# A nanobody against 5-carboxymethyl-2-hydroxymuconate isomerase

A proline, with a rigid ring and no backbone NH to donate a hydrogen bond, is an unusual resident of a helix. One sat in the helical stretch, bordered by loops, that a nanobody faced on 5-carboxymethyl-2-hydroxymuconate isomerase from Pseudomonadota. All structures and binding effects described here came from computation, not experiment.

Target sequence: MPHCVIECPAELAQAPQIMPLMQAVHQAAVASGLFETPDIKVRVLPSAHYLVGGQPDAFVHVTTHILAGRSEQQKKQLADAVARAACAQLPQVAMITSEVRDIQREAYSNRRQAMAG

Starting nanobody: QVQLVESGGGLVQAGGSLRLSCAASGSTSSLDTAGWYRQAPGKERELVAAIDLASGSTYYADSVKGRFTISRDNAKNTVYLQMNSLKPEDTAVYYCAAFDLPRLPNYWGQGTQVTVSS

Modelled complex:
Amino acid sequence: MPHCVIECPAELAQAPQIMPLMQAVHQAAVASGLFETPDIKVRVLPSAHYLVGGQPDAFVHVTTHILAGRSEQQKKQLADAVARAACAQLPQVAMITSEVRDIQREAYSNRRQAMAG
Amino acid sequence: QVQLVESGGGLVQAGGSLRLSCAASGSTSSLDTAGWYRQAPGKERELVAAIDLASGSTYYADSVKGRFTISRDNAKNTVYLQMNSLKPEDTAVYYCAAFDLPRLPNYWGQGTQVTVSS
């Protein structure tokens, strides 16, 4: 169940590019073939205070949380695809990073599991 | 440091037109995007239209496509919003915004009221 979390300055979160950025990250997750489209969640967490190299410059970092079980190569390809999608939307932002993190299945729950029984 | 001043708001009958202006002064050479946002009472501020100041590419919210047009006059450091076929649901305070994405921060005007009566 992927959660794609976009961290960026609050000023960038208010810019017109934010919705196309969210859509591009969504489409990168779709194109990976790893998920059912309705399960993909994308959101923006704006930062009020930030430094990049000691300066208050723009950045974007996307963390994609997925259930454990994918190979390191699958995770690398997903991280790269998300980073490329963000770079295409924001050519003026130099600091764009992306990572994929595993969710421990034994410590994860959802509505279906909570409502079972 | 950039200052944005909106003008052109007012009261208009449904179906009518208004043209909003946003004049920028100060250190404007670093701005890469400008846009219009609006906020109706009790609602969150929403993006209405935006323009990339370098390429001229535009964006419109679905609710205004075909009715509103954003444009720029680089010689006057001014961005315009032509609003046609106005509806009562377009009633809001309209804010001009400008963005310097590499360096931030964002700049906002103080707003101009648009009221559309039925």

Residues were numbered sequentially along each chain, not by an antibody scheme. The proline was target P16, and binder T33, L47, A50 and F99 initially gathered around it. Each design was built on and compared with the template, the best sequence up to that point. Replacements were always in the binder.

## 1. P105V

The replacement P105V was made in CDR3, and the predicted outcome for binding was a large improvement. Neither side chain made steady contact with the target, so removing proline's backbone constraint may have let the loop resettle.

Binder D32 gained a hydrogen bond to target Q92, while binder Y37 and L47 reached target P16 and M19, respectively. Binder P102 lost its backbone hydrogen bond to target A58, and binder F99 and L101 left target P16 and Q17. This design became the template.

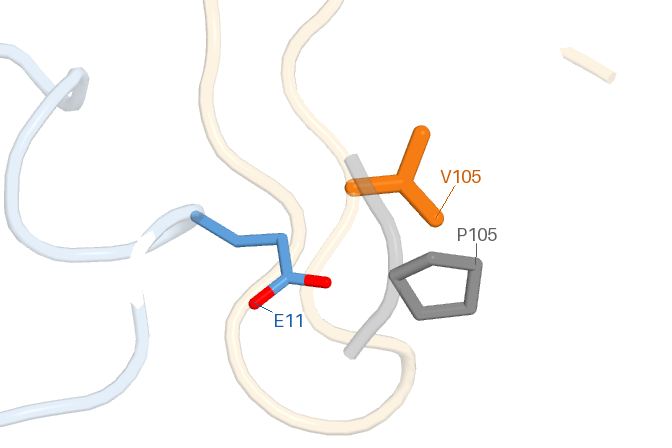
P105V near target E11, with the old side chain in gray, the new one in orange and the target in blue. Dashes in these pictures mark polar contacts in a single prediction; the text counts only contacts that most of the models share.

## 2. T33S + F99H

T33S + F99H, in CDR1 and CDR3, was predicted to strongly disfavor binding. Serine kept the hydrogen bond to target Q17 but no longer packed against it. F99 had spread across target E11, L12, A15 and Q17, whereas the smaller, more polar histidine met only A15 and P16. Either loss could have contributed, and neither replacement was kept.

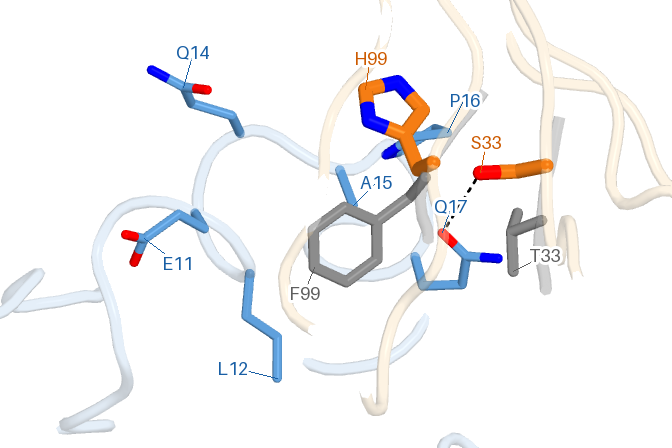
T33S + F99H with target E11, L12 and Q14 through Q17.

## 3. L104I

L104I, in CDR3, seemed to hurt predicted binding badly. Leucine had rested against target P9, E11, Y50, D57 and A58. Isoleucine, branched closer to the backbone, missed Y50 and D57, and contacts elsewhere were reshuffled. Since the two are isomers, shape probably mattered more than hydrophobicity.

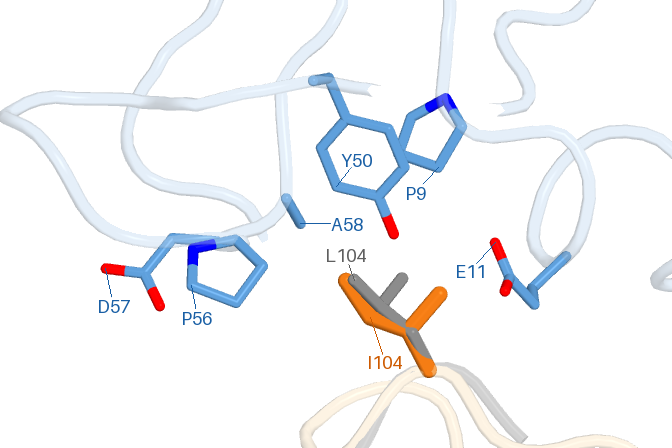
L104I with target P9, E11, Y50 and P56 through A58.

## 4. G35Q + L104T

For the G35Q + L104T variant, the computed strength of binding shrank sharply. No reliable binding arrangement emerged, so its contacts were unknown. G35, in CDR1, had only grazed target P16. Glutamine may have crowded that spot, or the short, polar threonine may have filled leucine's place poorly.

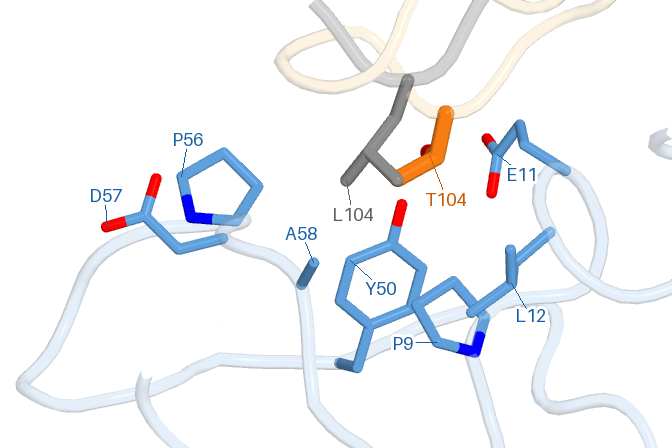
L104T laid onto the template's pose, near target P9, E11, Y50 and A58.

## 5. L104F + N106L

The modelled interface after L104F + N106L was plausibly much less stable. Phenylalanine, despite its bulk, also missed target Y50 and D57. At CDR3 position 106, leucine stayed against target Q14 and A15 but could not reproduce asparagine's hydrogen bond to the target E11 backbone. The two effects could not be separated.

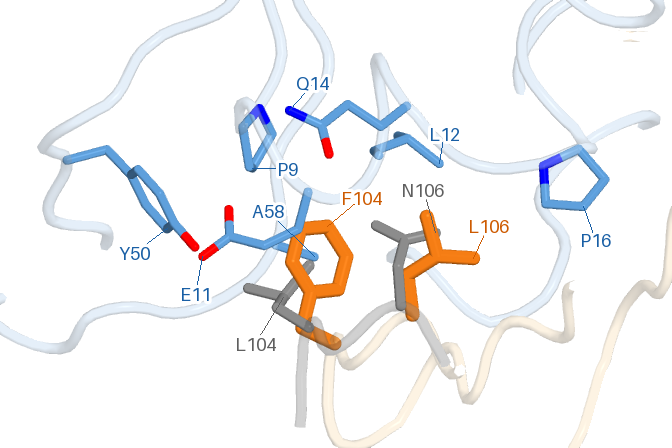
L104F + N106L with target P9, E11, Q14, Y50 and A58.

## 6. T33L

With T33L, the predicted outcome was a steep decline in binding. Leucine still lay against target P16 and Q17, but without a hydroxyl it lost the hydrogen bond to Q17. Binder D32 also lost its bond to target Q92. New contacts from binder F99 and N106 apparently did not compensate.

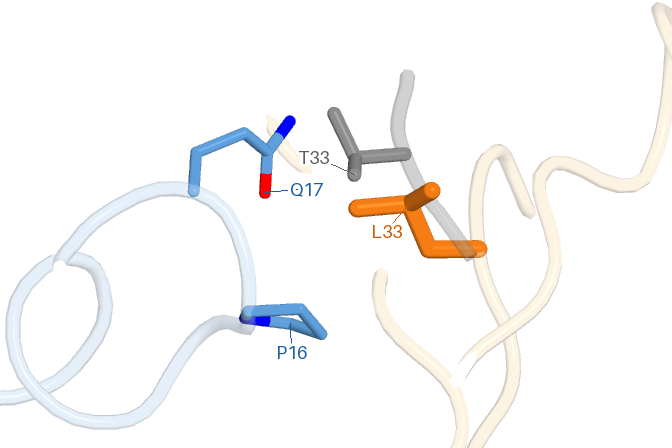
T33L beside target P16 and Q17.

## 7. G35P

G35P was computed to weigh heavily against binding, and the nanobody could not be placed with confidence. Glycine's faint contact with target P16 explained little. Proline could have crowded the site or disturbed the nanobody's own strand by removing a backbone NH.

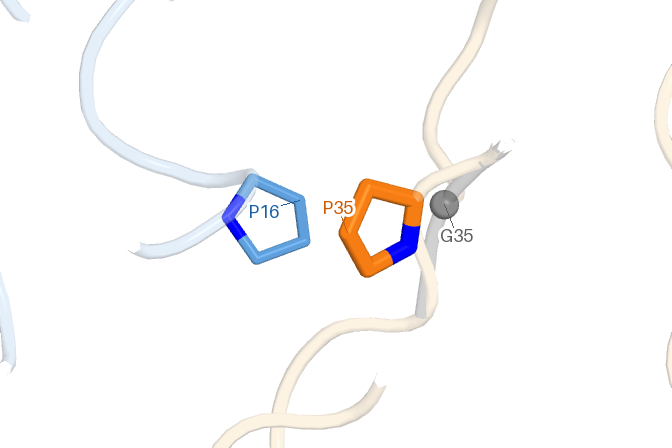
G35P laid onto the template's pose, near target P16.

## 8. T33S + L104G

T33S + L104G appeared very harmful to predicted binding and gave no dependable complex. Serine retained a hydroxyl that might serve target Q17, while glycine removed the whole side chain that had reached target P9, Y50 and A58. That deletion was the likelier cause, although it was not tested alone.

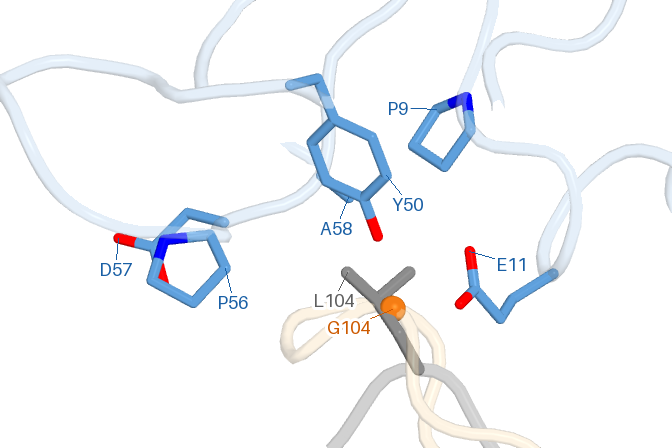
L104G with target P9, E11, Y50 and P56 through A58.

## 9. Y59S + A97I

For Y59S + A97I, the expected strength of binding grew. In CDR2, serine kept tyrosine's contacts with target M19 and P20 but gave up Q23, which now formed a hydrogen bond with the backbone of binder Y60. At the base of CDR3, isoleucine settled against target P16, which alanine had only brushed.

Better burial of the proline ring and the new bond could both have helped. Binder Y37, L104 and N106 lost contact with target P16, P9 and Q14, respectively. Both replacements joined P105V in the template.

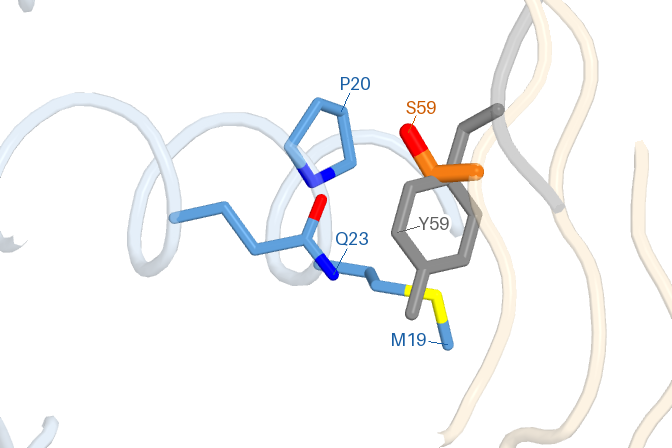
Y59S with target M19, P20 and Q23.

## 10. T33I

After T33I, the modelled interface was plausibly far less stable, with no trustworthy arrangement to inspect. Isoleucine preserved threonine's branching but lacked the hydroxyl that had bonded to target Q17. Similar shape thus seemed insufficient here.

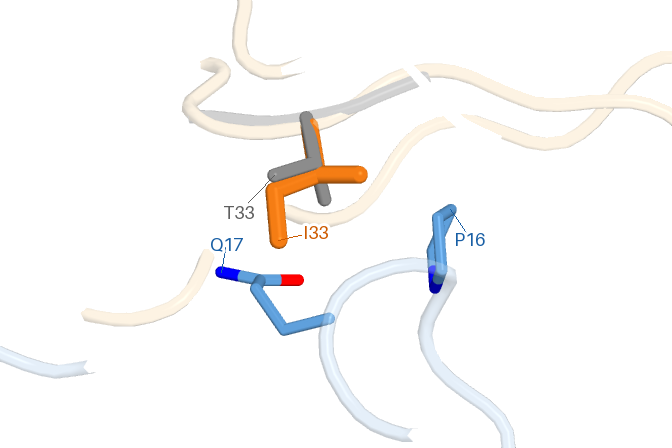
T33I laid onto the template's pose, beside target P16 and Q17.

## 11. G35S

The replacement G35S brought a large predicted decline, and the complex again became uncertain. Even a small side chain fared poorly where glycine had skimmed target P16. Together with the glutamine and proline designs, this suggested very little room, or a backbone that depended on glycine.

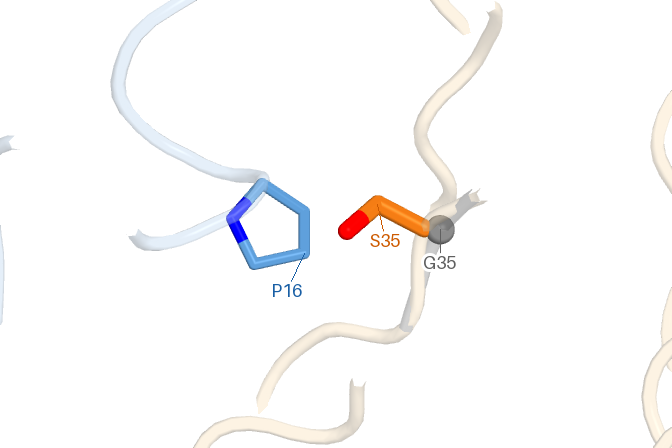
G35S laid onto the template's pose, near target P16.

## 12. L101E + N106F

L101E + N106F, both in CDR3, strongly disfavored binding in the prediction, leaving no credible placement. Glutamate put a charge where leucine had touched target Q92 and V93. Phenylalanine removed the amide that had bonded to the target E11 backbone. Either mismatch might have sufficed.

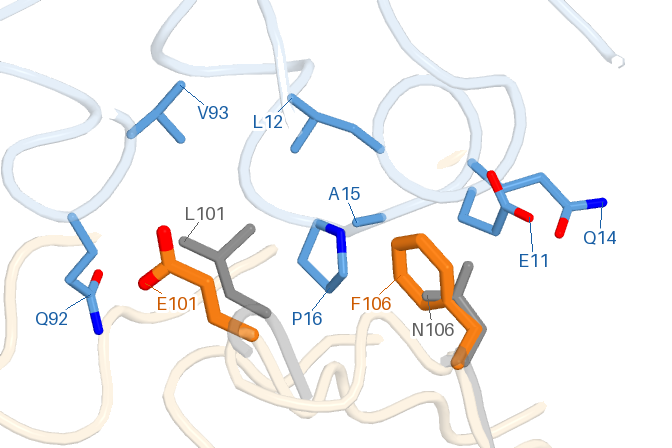
L101E + N106F laid onto the template's pose, near target E11, A15, Q92 and V93.

## 13. T33L

T33L, now on the template carrying S59 and I97, seemed to do great harm to computed binding. Unlike design 6, it yielded no convincing complex. The repeated result supported the inference that a larger hydrocarbon could not replace the hydroxyl facing target Q17.

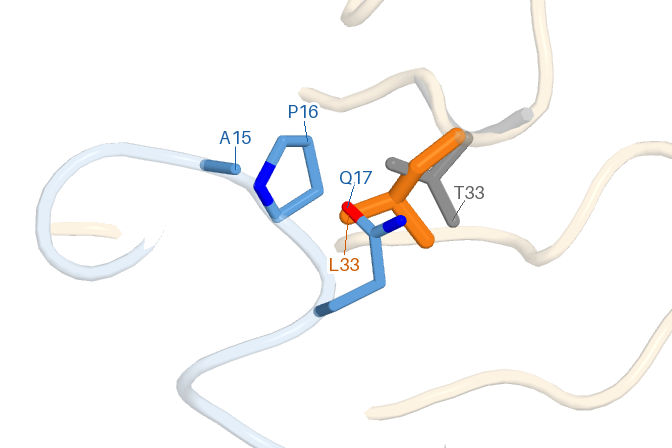
T33L laid onto the template's pose, beside target A15, P16 and Q17.

## 14. T33Y + A50L

For T33Y + A50L, predicted binding strength fell steeply, and the arrangement of the partners was unresolved. Binder T33 and CDR2 residue A50 had both touched target P16, so enlarging them may have overfilled the space. Tyrosine's hydroxyl was probably also too far out to bond to target Q17.

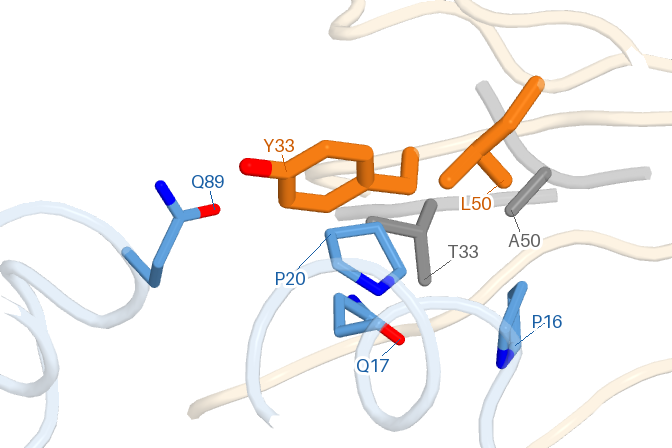
T33Y + A50L with target P16, Q17, P20 and Q89.

## 15. S59Y + F99I

The interface after S59Y + F99I was computed to be much less stable and could not be modelled reliably. Restoring tyrosine may have undone part of design 9's gain near target M19 and P20. Isoleucine, meanwhile, lacked the broad ring that had spanned target E11, L12, A15 and Q17.

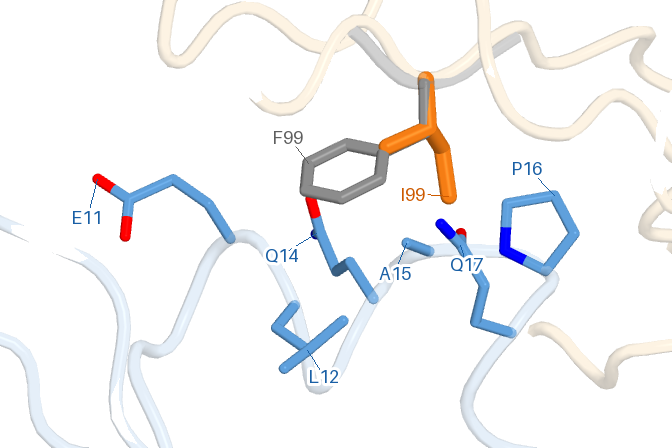
F99I laid onto the template's pose, near target E11, L12, A15 and Q17.

## 16. I97F + F99I

With I97F + F99I, the expected outcome was a major decline, again without a secure placement. The pair exchanged two side chains and left the composition unchanged. A ring at 97 may have crowded target P16, while isoleucine at 99 may have covered too little of the neighboring surface.

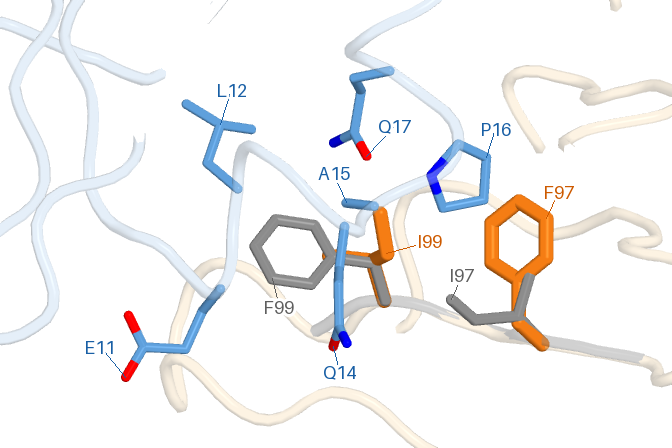
I97F + F99I laid onto the template's pose, near target E11, L12 and Q14 through Q17.

## 17. T33S + L101F

T33S + L101F was predicted to favor binding. Serine preserved threonine's contacts with target P16 and Q17, including the hydrogen bond. Phenylalanine kept leucine's contacts with target Q92 and V93 and extended to A58, although binder L104 lost target E11 and Y50.

The ring's wider reach was a plausible source of the gain, but it was not isolated. Serine's acceptability here also cast suspicion on its partners in designs 2 and 8. Both replacements entered the template.

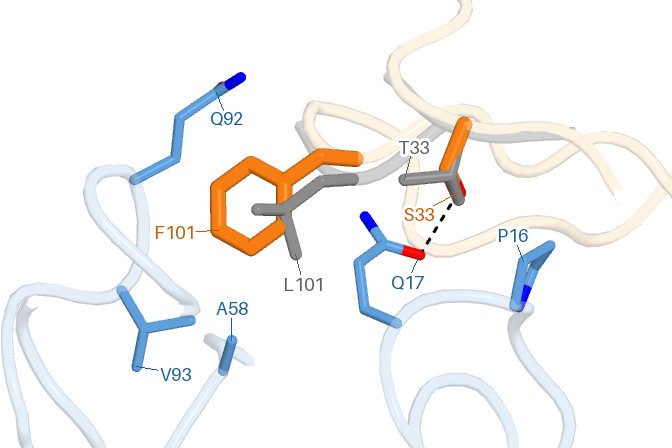
T33S + L101F with target P16, Q17, A58, Q92 and V93.

## 18. S33D + F101V

S33D + F101V seemed to hurt modelled binding severely. Aspartate stayed against target P16 and Q17, but introduced a charge and bonded to the Q17 backbone instead. Valine lost target A58 and V93 and only skimmed Q17 and Q92. Binder L104 regained target Y50, yet the pair was not retained.

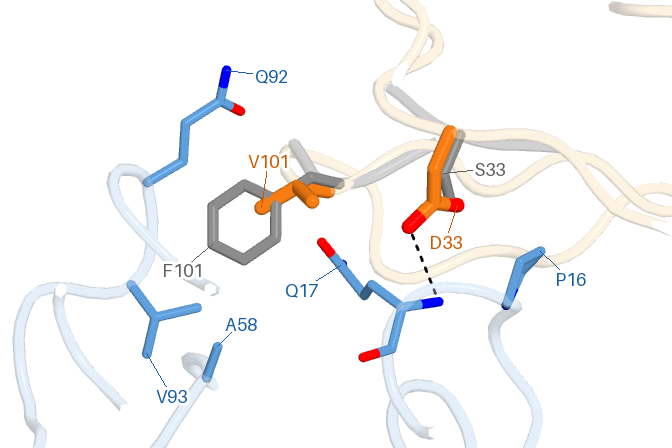
S33D + F101V with target P16, Q17, A58, Q92 and V93.

## The resulting nanobody

Design 17 was the best overall, carrying T33S + Y59S + A97I + L101F + P105V. Its interface was confidently modelled, and its predicted binding was far better than that of the starting nanobody.

Final sequence: QVQLVESGGGLVQAGGSLRLSCAASGSTSSLDSAGWYRQAPGKERELVAAIDLASGSTSYADSVKGRFTISRDNAKNTVYLQMNSLKPEDTAVYYCIAFDFPRLVNYWGQGTQVTVSS

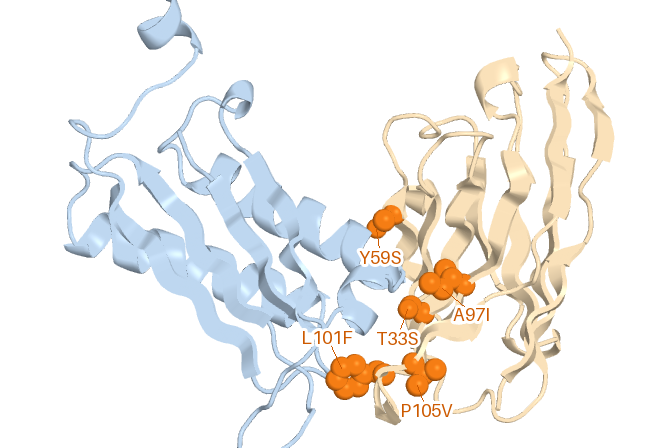
The whole final complex, with the target in pale blue, the binder in pale orange and side chains that differ from the start as orange spheres.

## What this target wanted from a binder

The predictions favored a close fit around target P16, supplied by binder S33, L47, A50 and I97, with glycine left at 35. Binder position 33 suited a small hydroxyl side chain bonding to target Q17. Binder N106 and Y37 bonded to the target backbone at E11 and Q14, binder D32 to target Q92, and the binder Y60 backbone to target Q23, beside a small S59.

In CDR3, the favored designs had phenylalanine at 99 across target E11, L12, A15 and Q17, phenylalanine at 101 against target A58, Q92 and V93, leucine at 104 beside target A58, and valine in place of proline at 105.

The predictions argued against replacing binder G35 or L104, or putting a larger hydrophobic residue at 33. Less certainly, because these came only in pairs, they disfavored changing F99 or N106, enlarging 50, 59 or 97, introducing a charge at 33 or 101, and shrinking 101.